The target is an ArnR1-like winged helix-turn-helix domain-containing protein from Nitrososphaerota.

Target sequence: MPLNAAGWSNRGWLEIIEFILLMCENGARKTHVMYRCNLNSKQINQYLEFLLDSGMLEMIQERPSSKRYIYKTTDLGKKFIAHYKQLASLFTKAPPPSLT

Starting nanobody, numbered sequentially along its chain: QVKLQESGGGLVQPGGSLRLSCASSVPLSSLALMGWYRQAPGKQRELVAGITDDGRAGYADSVKGRFTISRDDAKNTVFLQMNSLTTEDTAVYYCNAFSFDPRYAGDYWGQGTQVTVSS

This is the structural model for those sequences.
Amino acid sequence: MPLNAAGWSNRGWLEIIEFILLMCENGARKTHVMYRCNLNSKQINQYLEFLLDSGMLEMIQERPSSKRYIYKTTDLGKKFIAHYKQLASLFTKAPPPSLT
Amino acid sequence: QVKLQESGGGLVQPGGSLRLSCASSVPLSSLALMGWYRQAPGKQRELVAGITDDGRAGYADSVKGRFTISRDDAKNTVFLQMNSLTTEDTAVYYCNAFSFDPRYAGDYWGQGTQVTVSS
Repeated sequence: MPLNAAGWSNRGWLEIIEFILLMCENGARKTHVMYRCNLNSKQINQYLEFLLDSGMLEMIQERPSSKRYIYKTTDLGKKFIAHYKQLASLFTKAPPPSLT
Repeated sequence: QVKLQESGGGLVQPGGSLRLSCASSVPLSSLALMGWYRQAPGKQRELVAGITDDGRAGYADSVKGRFTISRDDAKNTVFLQMNSLTTEDTAVYYCNAFSFDPRYAGDYWGQGTQVTVSS
């Protein structure tokens, strides 16, 4: 079942997921996502594991010979972003607080 | 595998009402985003109404005040109550849901139910 992050309401976890998937569209390091989402290490690990398990994120090498892995949004993850943006447009126009 | 089955469509006169149902083969708690879309001939499919897992509902401007989306978790069913119908509401209506369950994560659509508003 989906995560229920302790620091966010139940309605906020889909917004967190969308934001993570947006940040990872071109690949992102865990620490970058954590900073942009204002999540602690435990929270980001829970979200990343959930998104990997559901197939919405994948881990890829940052460079062909790199030992560092980054998170990249899959085609399924992009499909979620598109659906969520449509649905969210029916509720509110306020910008997310964690964006610039 | 998630299966969504719409019912309740049909022929109705302008000003009439219909109630669409979307039965899910899995608990609604395993589905994150649920909504009703419609597609008229020659047009793009459009979101009509959506509902979140916590019951927040939203509506396209073209149906606001006339349509009501609701969910009944005990029956694994989402409803669309459509009142004050006009010929512009004629379309195939589709139920949609997105699942995060690792076994069948993804985007699921019903086969659609025809709504025809005609005098």

All structures and binding effects described here come from computation rather than measurement.

## Design 1: position 104

The binder's Tyr104, in CDR3, makes no lasting contact with the target. Is mutating tyrosine 104 to leucine predicted to hurt binding?

Result: No, predicted binding is essentially unchanged, and the starting design remains the running best. Leucine makes no lasting contact either, which probably explains why the swap matters so little.

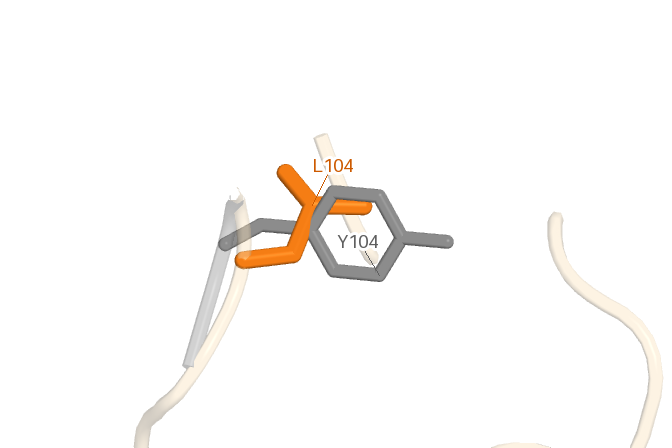
Tyrosine 104 to leucine, with the old side chain in gray and the new one in orange; target residues, blue in these close-ups, are too distant to appear here. The close-ups each come from a single predicted structure, whose polar contacts are dashed; the description keeps to bonds found in a majority of the models.

## Design 2: position 50

The binder's Gly50, in CDR2, only grazes the target's Leu87, Leu90 and Phe91. Does mutating glycine 50 to glutamate make this a weaker binder in the model?

Result: Yes, a far weaker one, and the mutation is dropped. No reliable binding pose emerges, so there are no new contacts to interpret. A longer, charged side chain is probably hard to accommodate against this hydrophobic patch.

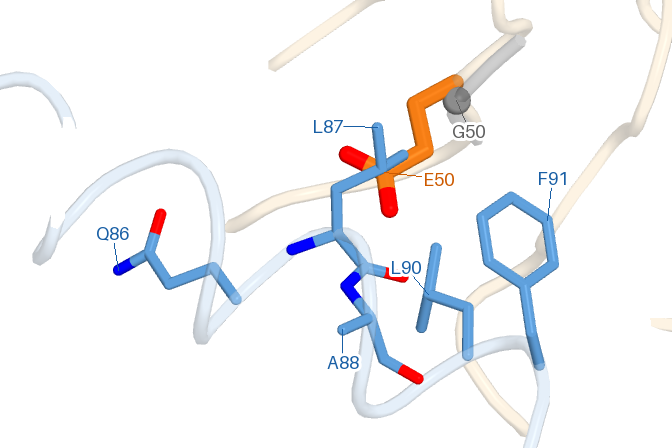
Glycine 50 to glutamate, overlaid on the earlier design's pose, with the target's Gln86, Leu87, Ala88, Leu90 and Phe91.

## Design 3: position 59

The binder's Tyr59, in CDR2, lies just within reach of the target's Leu90. What is the expected effect of mutating tyrosine 59 to arginine?

Result: It is expected to enhance binding, and this design becomes the running best. Arginine also only brushes Leu90. Elsewhere, the binder's Thr52 gains contact with the target's Leu14 and its Arg56 hydrogen-bonds to the target's Tyr84, while its Ala32 leaves the target's Trp13. The benefit may therefore be indirect, through the way CDR2 settles.

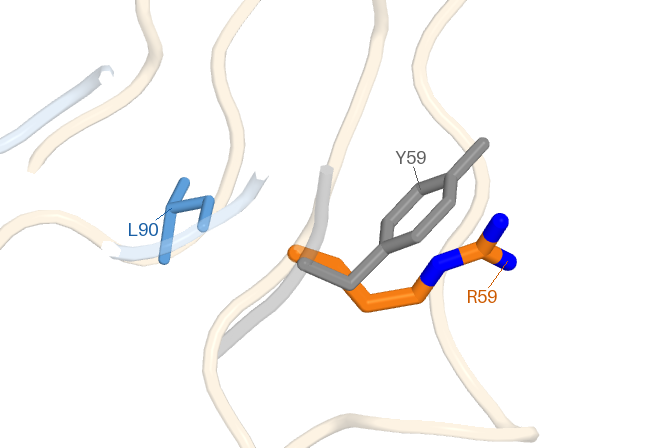
Tyrosine 59 to arginine, beside the target's Leu90.

## Design 4: position 98

The binder's Phe98, in CDR3, rests against the target's Met56, Leu76, Lys79 and Phe80. Is mutating phenylalanine 98 to tryptophan predicted to hurt binding?

Result: No, predicted binding is about the same, and the running best keeps phenylalanine. Tryptophan retains all four partners and adds the target's His83, but other contacts shift, and the binder's Arg56 loses the target's Tyr84 and Phe91. The site seems to accept a larger, mostly nonpolar ring without rewarding it.

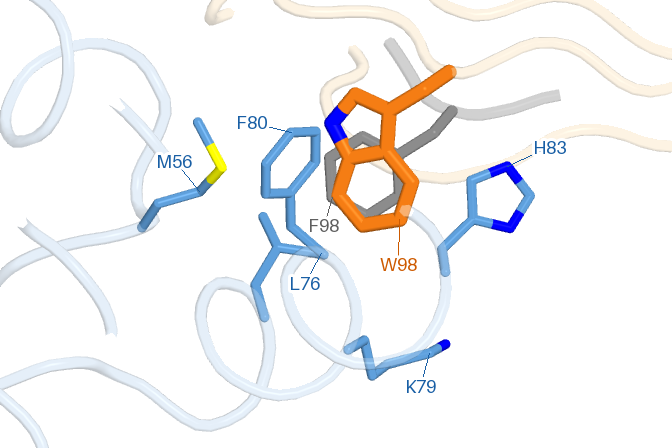
Phenylalanine 98 to tryptophan, among the target's Met56, Leu76, Lys79, Phe80 and His83.

## Design 5: position 50

The binder's Gly50 lies lightly against the target's Leu87, Leu90 and Phe91. Does mutating glycine 50 to alanine weaken modelled binding?

Result: Yes, it does, so glycine stays. The new methyl group meets Leu87, but hydrogen bonds are lost from the binder's Tyr37 and Arg56 to the target's His83 and Tyr84, respectively. Since glutamate also fares badly, the likely lesson is that the target's helix passes too close to leave room for a side chain.

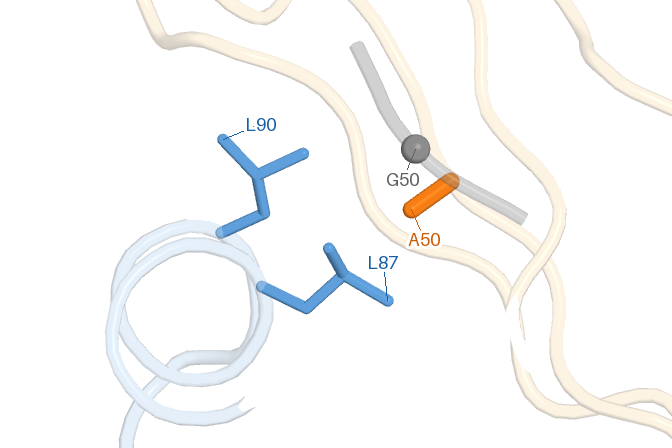
Glycine 50 to alanine, next to the target's Leu87 and Leu90.

## Design 6: position 33

The binder's Leu33, in CDR1, sits against Phe80, His83, Tyr84 and Leu87 on one face of a target helix. What should we expect from mutating leucine 33 to isoleucine?

Result: Binding is expected to improve, and isoleucine joins Arg59 in the running best. It touches the same four residues, while the binder's Tyr37 and Phe100 lose the target's Gln86 and Leu14, respectively. These contacts do not explain the gain. Isoleucine has the same size but branches nearer the backbone, which may fit this surface better.

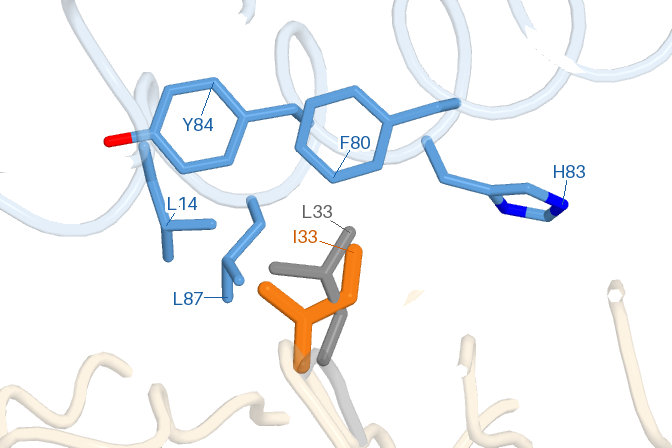
Leucine 33 to isoleucine, with the target's Leu14, Phe80, His83, Tyr84 and Leu87.

## Design 7: position 100

The binder's Phe100, in CDR3, occupies a pocket lined by the target's Ile17, Phe50, Leu51, Ser54, Met56 and Phe80. Does mutating phenylalanine 100 to tyrosine hurt predicted binding?

Result: Yes, it hurts, and the mutation is not kept. Tyrosine hydrogen-bonds to the target's Trp13 and reaches Leu14, but gives up Leu51, Ser54 and Phe80. The binder's Arg56 also loses its salt bridge to the target's Glu15. The hydroxyl probably forces the ring to reposition in a mostly nonpolar pocket, at a cost the hydrogen bond does not repay.

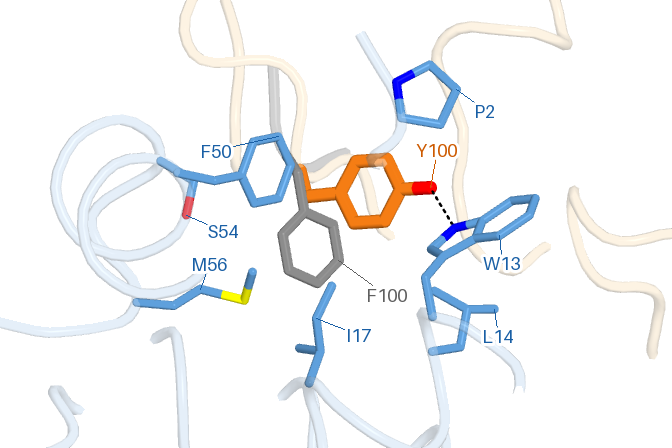
Phenylalanine 100 to tyrosine, with target residues including Trp13, Leu14, Ile17, Phe50 and Met56.

## Design 8: position 58

The binder's Gly58, in CDR2, skims the target's Leu90 and Phe91. Is mutating glycine 58 to histidine predicted to make a weaker binder?

Result: Yes, weaker in the model, so the running best stands. Histidine presses against the target's Leu87, Leu90 and Phe91, but the binder's Thr52 loses Phe91 and its Arg56 loses the salt bridge to the target's Glu15. The added bulk may displace neighboring parts of CDR2.

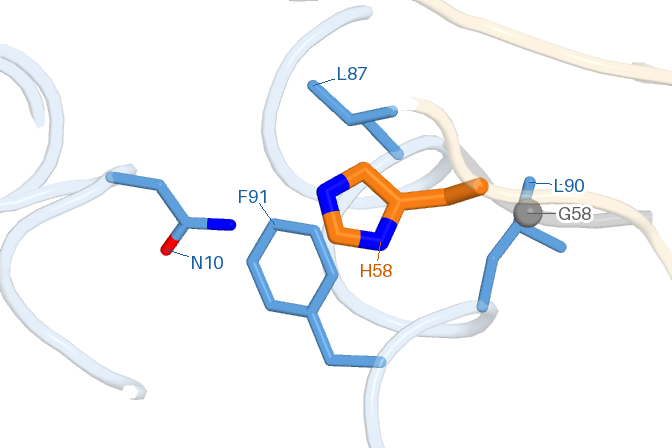
Glycine 58 to histidine, near the target's Asn10, Leu87, Leu90 and Phe91.

## Design 9: position 105

The binder's Ala105, in CDR3, contacts the target's Ser54. What is the expected effect of mutating alanine 105 to valine?

Result: It is expected to diminish binding greatly, and alanine stays. Valine keeps Ser54 and adds the target's Leu76, while the binder's Pro102 and Leu47 lose the target's Asp53 and Leu87, respectively. A branched side chain may be too bulky for the loop to lie as before.

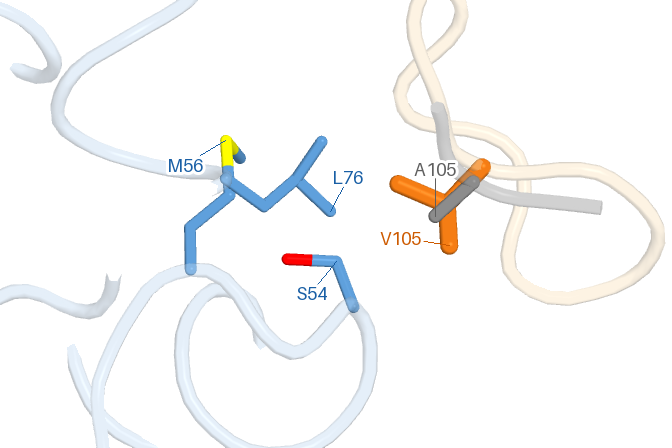
Alanine 105 to valine, beside the target's Ser54, Met56 and Leu76.

## Design 10: position 106

The binder's Gly106, in CDR3, makes only glancing contact with the target's Leu76. Is mutating glycine 106 to valine predicted to hurt binding?

Result: Yes, predicted binding suffers badly, and the mutation is dropped. Valine rests on Leu76, but the binder's Phe100 loses the target's Ile17 and Phe80, and its Trp109 loses the target's His83. Glycine may permit a backbone shape or close approach that helps seat the rest of CDR3.

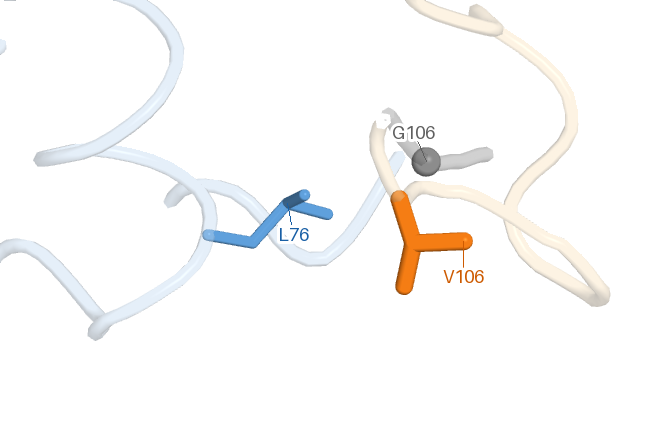
Glycine 106 to valine, next to the target's Leu76.

## Design 11: position 58

The binder's Gly58 sits at the edge of the target's Leu90 and Phe91. Does mutating glycine 58 to leucine give a weaker binder in the model?

Result: Yes, much weaker, so glycine stays. Leucine contacts both hydrophobic residues, yet the salt bridge from the binder's Arg56 to the target's Glu15 disappears, as it does with histidine. Two chemically different replacements share this loss, suggesting a problem of space or backbone shape.

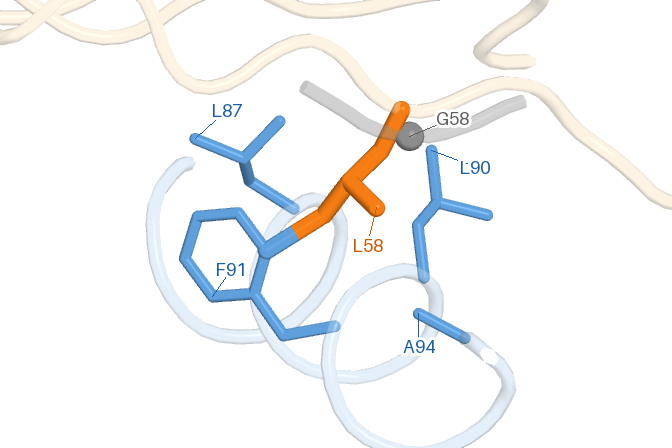
Glycine 58 to leucine, with the target's Leu87, Leu90, Phe91 and Ala94.

## Design 12: position 98

The binder's Phe98 nestles among the target's Met56, Leu76, Lys79 and Phe80. How is mutating phenylalanine 98 to tyrosine expected to affect binding?

Result: It is expected to reduce binding sharply, and phenylalanine is retained. Tyrosine hydrogen-bonds to the backbone of Leu76 but loses Lys79, and the binder's Ile33 and Trp109 both leave the target's His83. Because the larger tryptophan is tolerated, size alone is an unlikely cause. Placing a hydroxyl at the ring's tip may shift the fit.

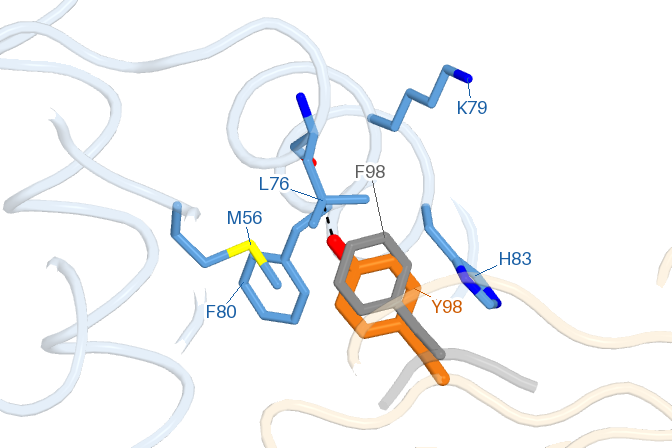
Phenylalanine 98 to tyrosine, among the target's Met56, Leu76, Lys79, Phe80 and His83.

## Design 13: position 33

The binder's Ile33 spans the target's Phe80, His83, Tyr84 and Leu87. Does mutating isoleucine 33 to valine hurt modelled binding?

Result: Yes, it does, and the running best keeps isoleucine. Valine holds Tyr84 and Leu87 but no longer reaches Phe80 or His83. It branches like isoleucine and is one carbon smaller, so the site appears to need reach as well as shape.

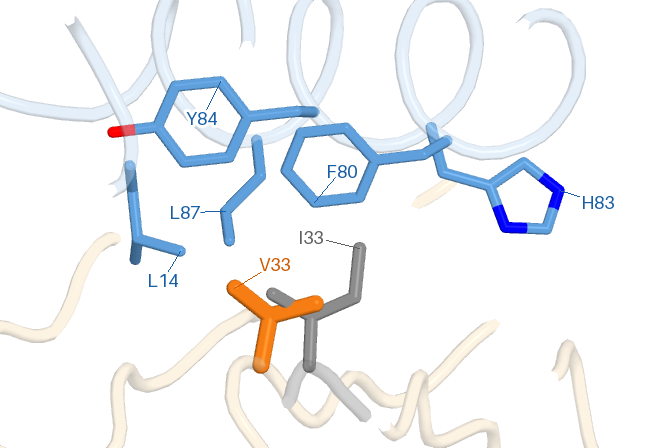
Isoleucine 33 to valine, with the target's Leu14, Phe80, His83, Tyr84 and Leu87.

## Design 14: position 107

The binder's Asp107, in CDR3, lies against the target's His83 and hydrogen-bonds to it. Is mutating aspartate 107 to tyrosine predicted to make a weaker binder?

Result: Yes, predicted binding is weaker, and aspartate stays. Tyrosine leaves His83 for the target's Lys79, which the binder's Phe98 no longer touches. The ring probably cannot make up for a well-placed polar interaction with the histidine.

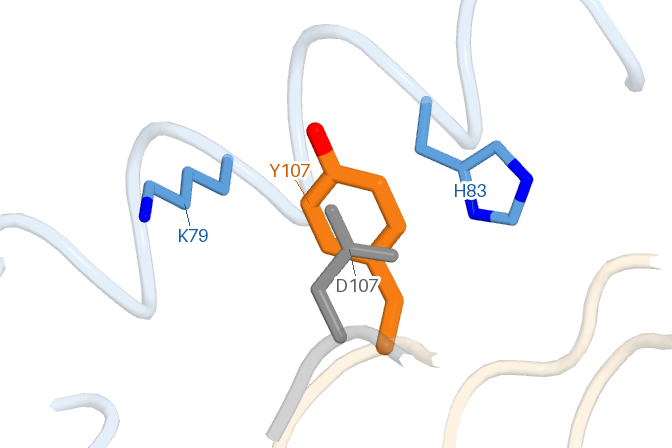
Aspartate 107 to tyrosine, beside the target's Lys79 and His83.

## Design 15: position 107

In the running best, the binder's Asp107 still touches and hydrogen-bonds to the target's His83. What is the expected effect of mutating aspartate 107 to valine?

Result: It is expected to diminish binding severely, and the mutation is discarded. Valine touches His83 but its side chain cannot hydrogen-bond, and the binder's Phe98 again loses the target's Lys79. Both replacements remove the hydrogen bond and a negative charge near that lysine, which suggests that aspartate's chemistry matters more than simple contact.

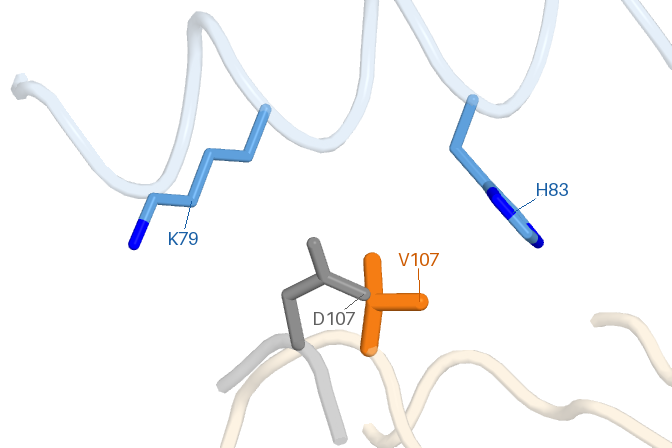
Aspartate 107 to valine, beside the target's Lys79 and His83.

## Design 16: position 100

The binder's Phe100 contacts the target's Ile17, Phe50, Leu51, Ser54, Met56 and Phe80. Is mutating phenylalanine 100 to leucine predicted to hurt binding?

Result: No, it is predicted to help, and Leu100 joins Ile33 and Arg59 in the running best. Leucine keeps Phe50, Met56 and Phe80, gives up the other three and gains the target's Trp13. The binder's Phe98 and Pro102 also pick up the target's His83 and Ser54, respectively. Taken with the tyrosine result, this suggests that a compact, wholly nonpolar side chain lets the loop settle more comfortably.

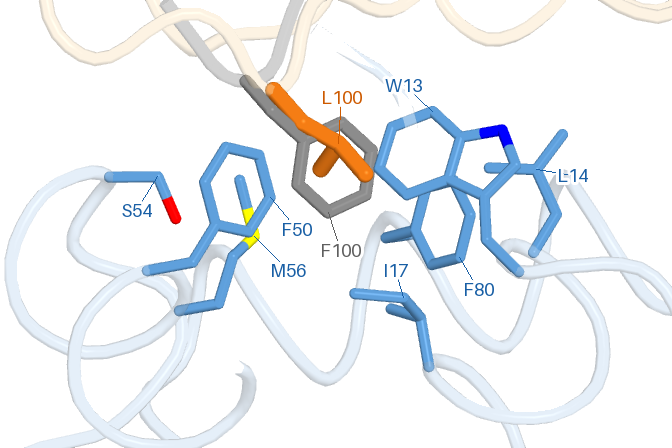
Phenylalanine 100 to leucine, with target residues including Trp13, Phe50, Met56 and Phe80.

## Design 17: position 106

The binder's Gly106 just brushes the target's Leu76. Does mutating glycine 106 to methionine make a weaker binder in the model?

Result: Yes, a far weaker one, and the running best is unchanged. Methionine hardly engages Leu76, while the binder's Phe98 loses both Leu76 and the target's Met56. As with valine, an important CDR3 neighbor loses contacts, supporting the idea that glycine helps the loop sit against the target.

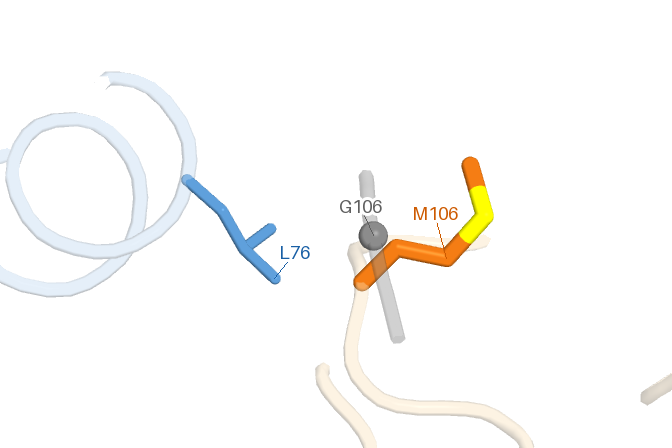
Glycine 106 to methionine, near the target's Leu76.

## What the predictions favor

The best design overall is design 16, which carries leucine 33 to isoleucine, tyrosine 59 to arginine and phenylalanine 100 to leucine. It is predicted to bind far better than the starting nanobody, with a confidently modelled interface.

Final sequence: QVKLQESGGGLVQPGGSLRLSCASSVPLSSLAIMGWYRQAPGKQRELVAGITDDGRAGRADSVKGRFTISRDDAKNTVFLQMNSLTTEDTAVYYCNAFSLDPRYAGDYWGQGTQVTVSS

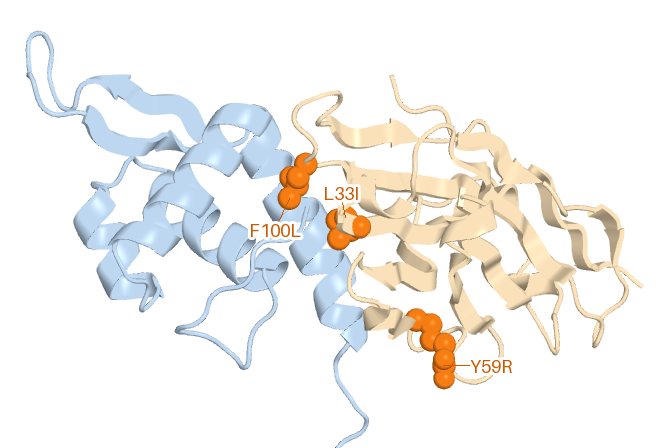
The final complex, with the target in pale blue, the binder in pale orange and the side chains that differ from the start as orange spheres.

The predictions favor well-fitted nonpolar side chains at three central binder positions. Isoleucine suits position 33, against the target's Phe80, His83, Tyr84 and Leu87. Phenylalanine or tryptophan suits position 98, against the target's Met56, Leu76, Lys79, Phe80 and His83. Leucine suits position 100, among the target's Trp13, Phe50, Met56 and Phe80.

Around this core, the models favor aspartate at binder position 107 for the target's His83, and arginine over tyrosine at 59, probably for indirect reasons. The binder's Arg56 pairs with the target's Glu15 and Tyr84, its Asp53 hydrogen-bonds to the target's Trp13, and its Leu47 and Thr52 cover the target's Leu87, Leu90 and Phe91 between them. Those four binder positions are not mutated here, so their preferences remain untested.

The predictions argue against tyrosine at binder positions 98 and 100, shortening Ile33, replacing Asp107, enlarging Ala105, or adding side chains at Gly50, Gly58 and Gly106. On this target, a new contact at a small residue often comes with lost contacts elsewhere and weaker predicted binding.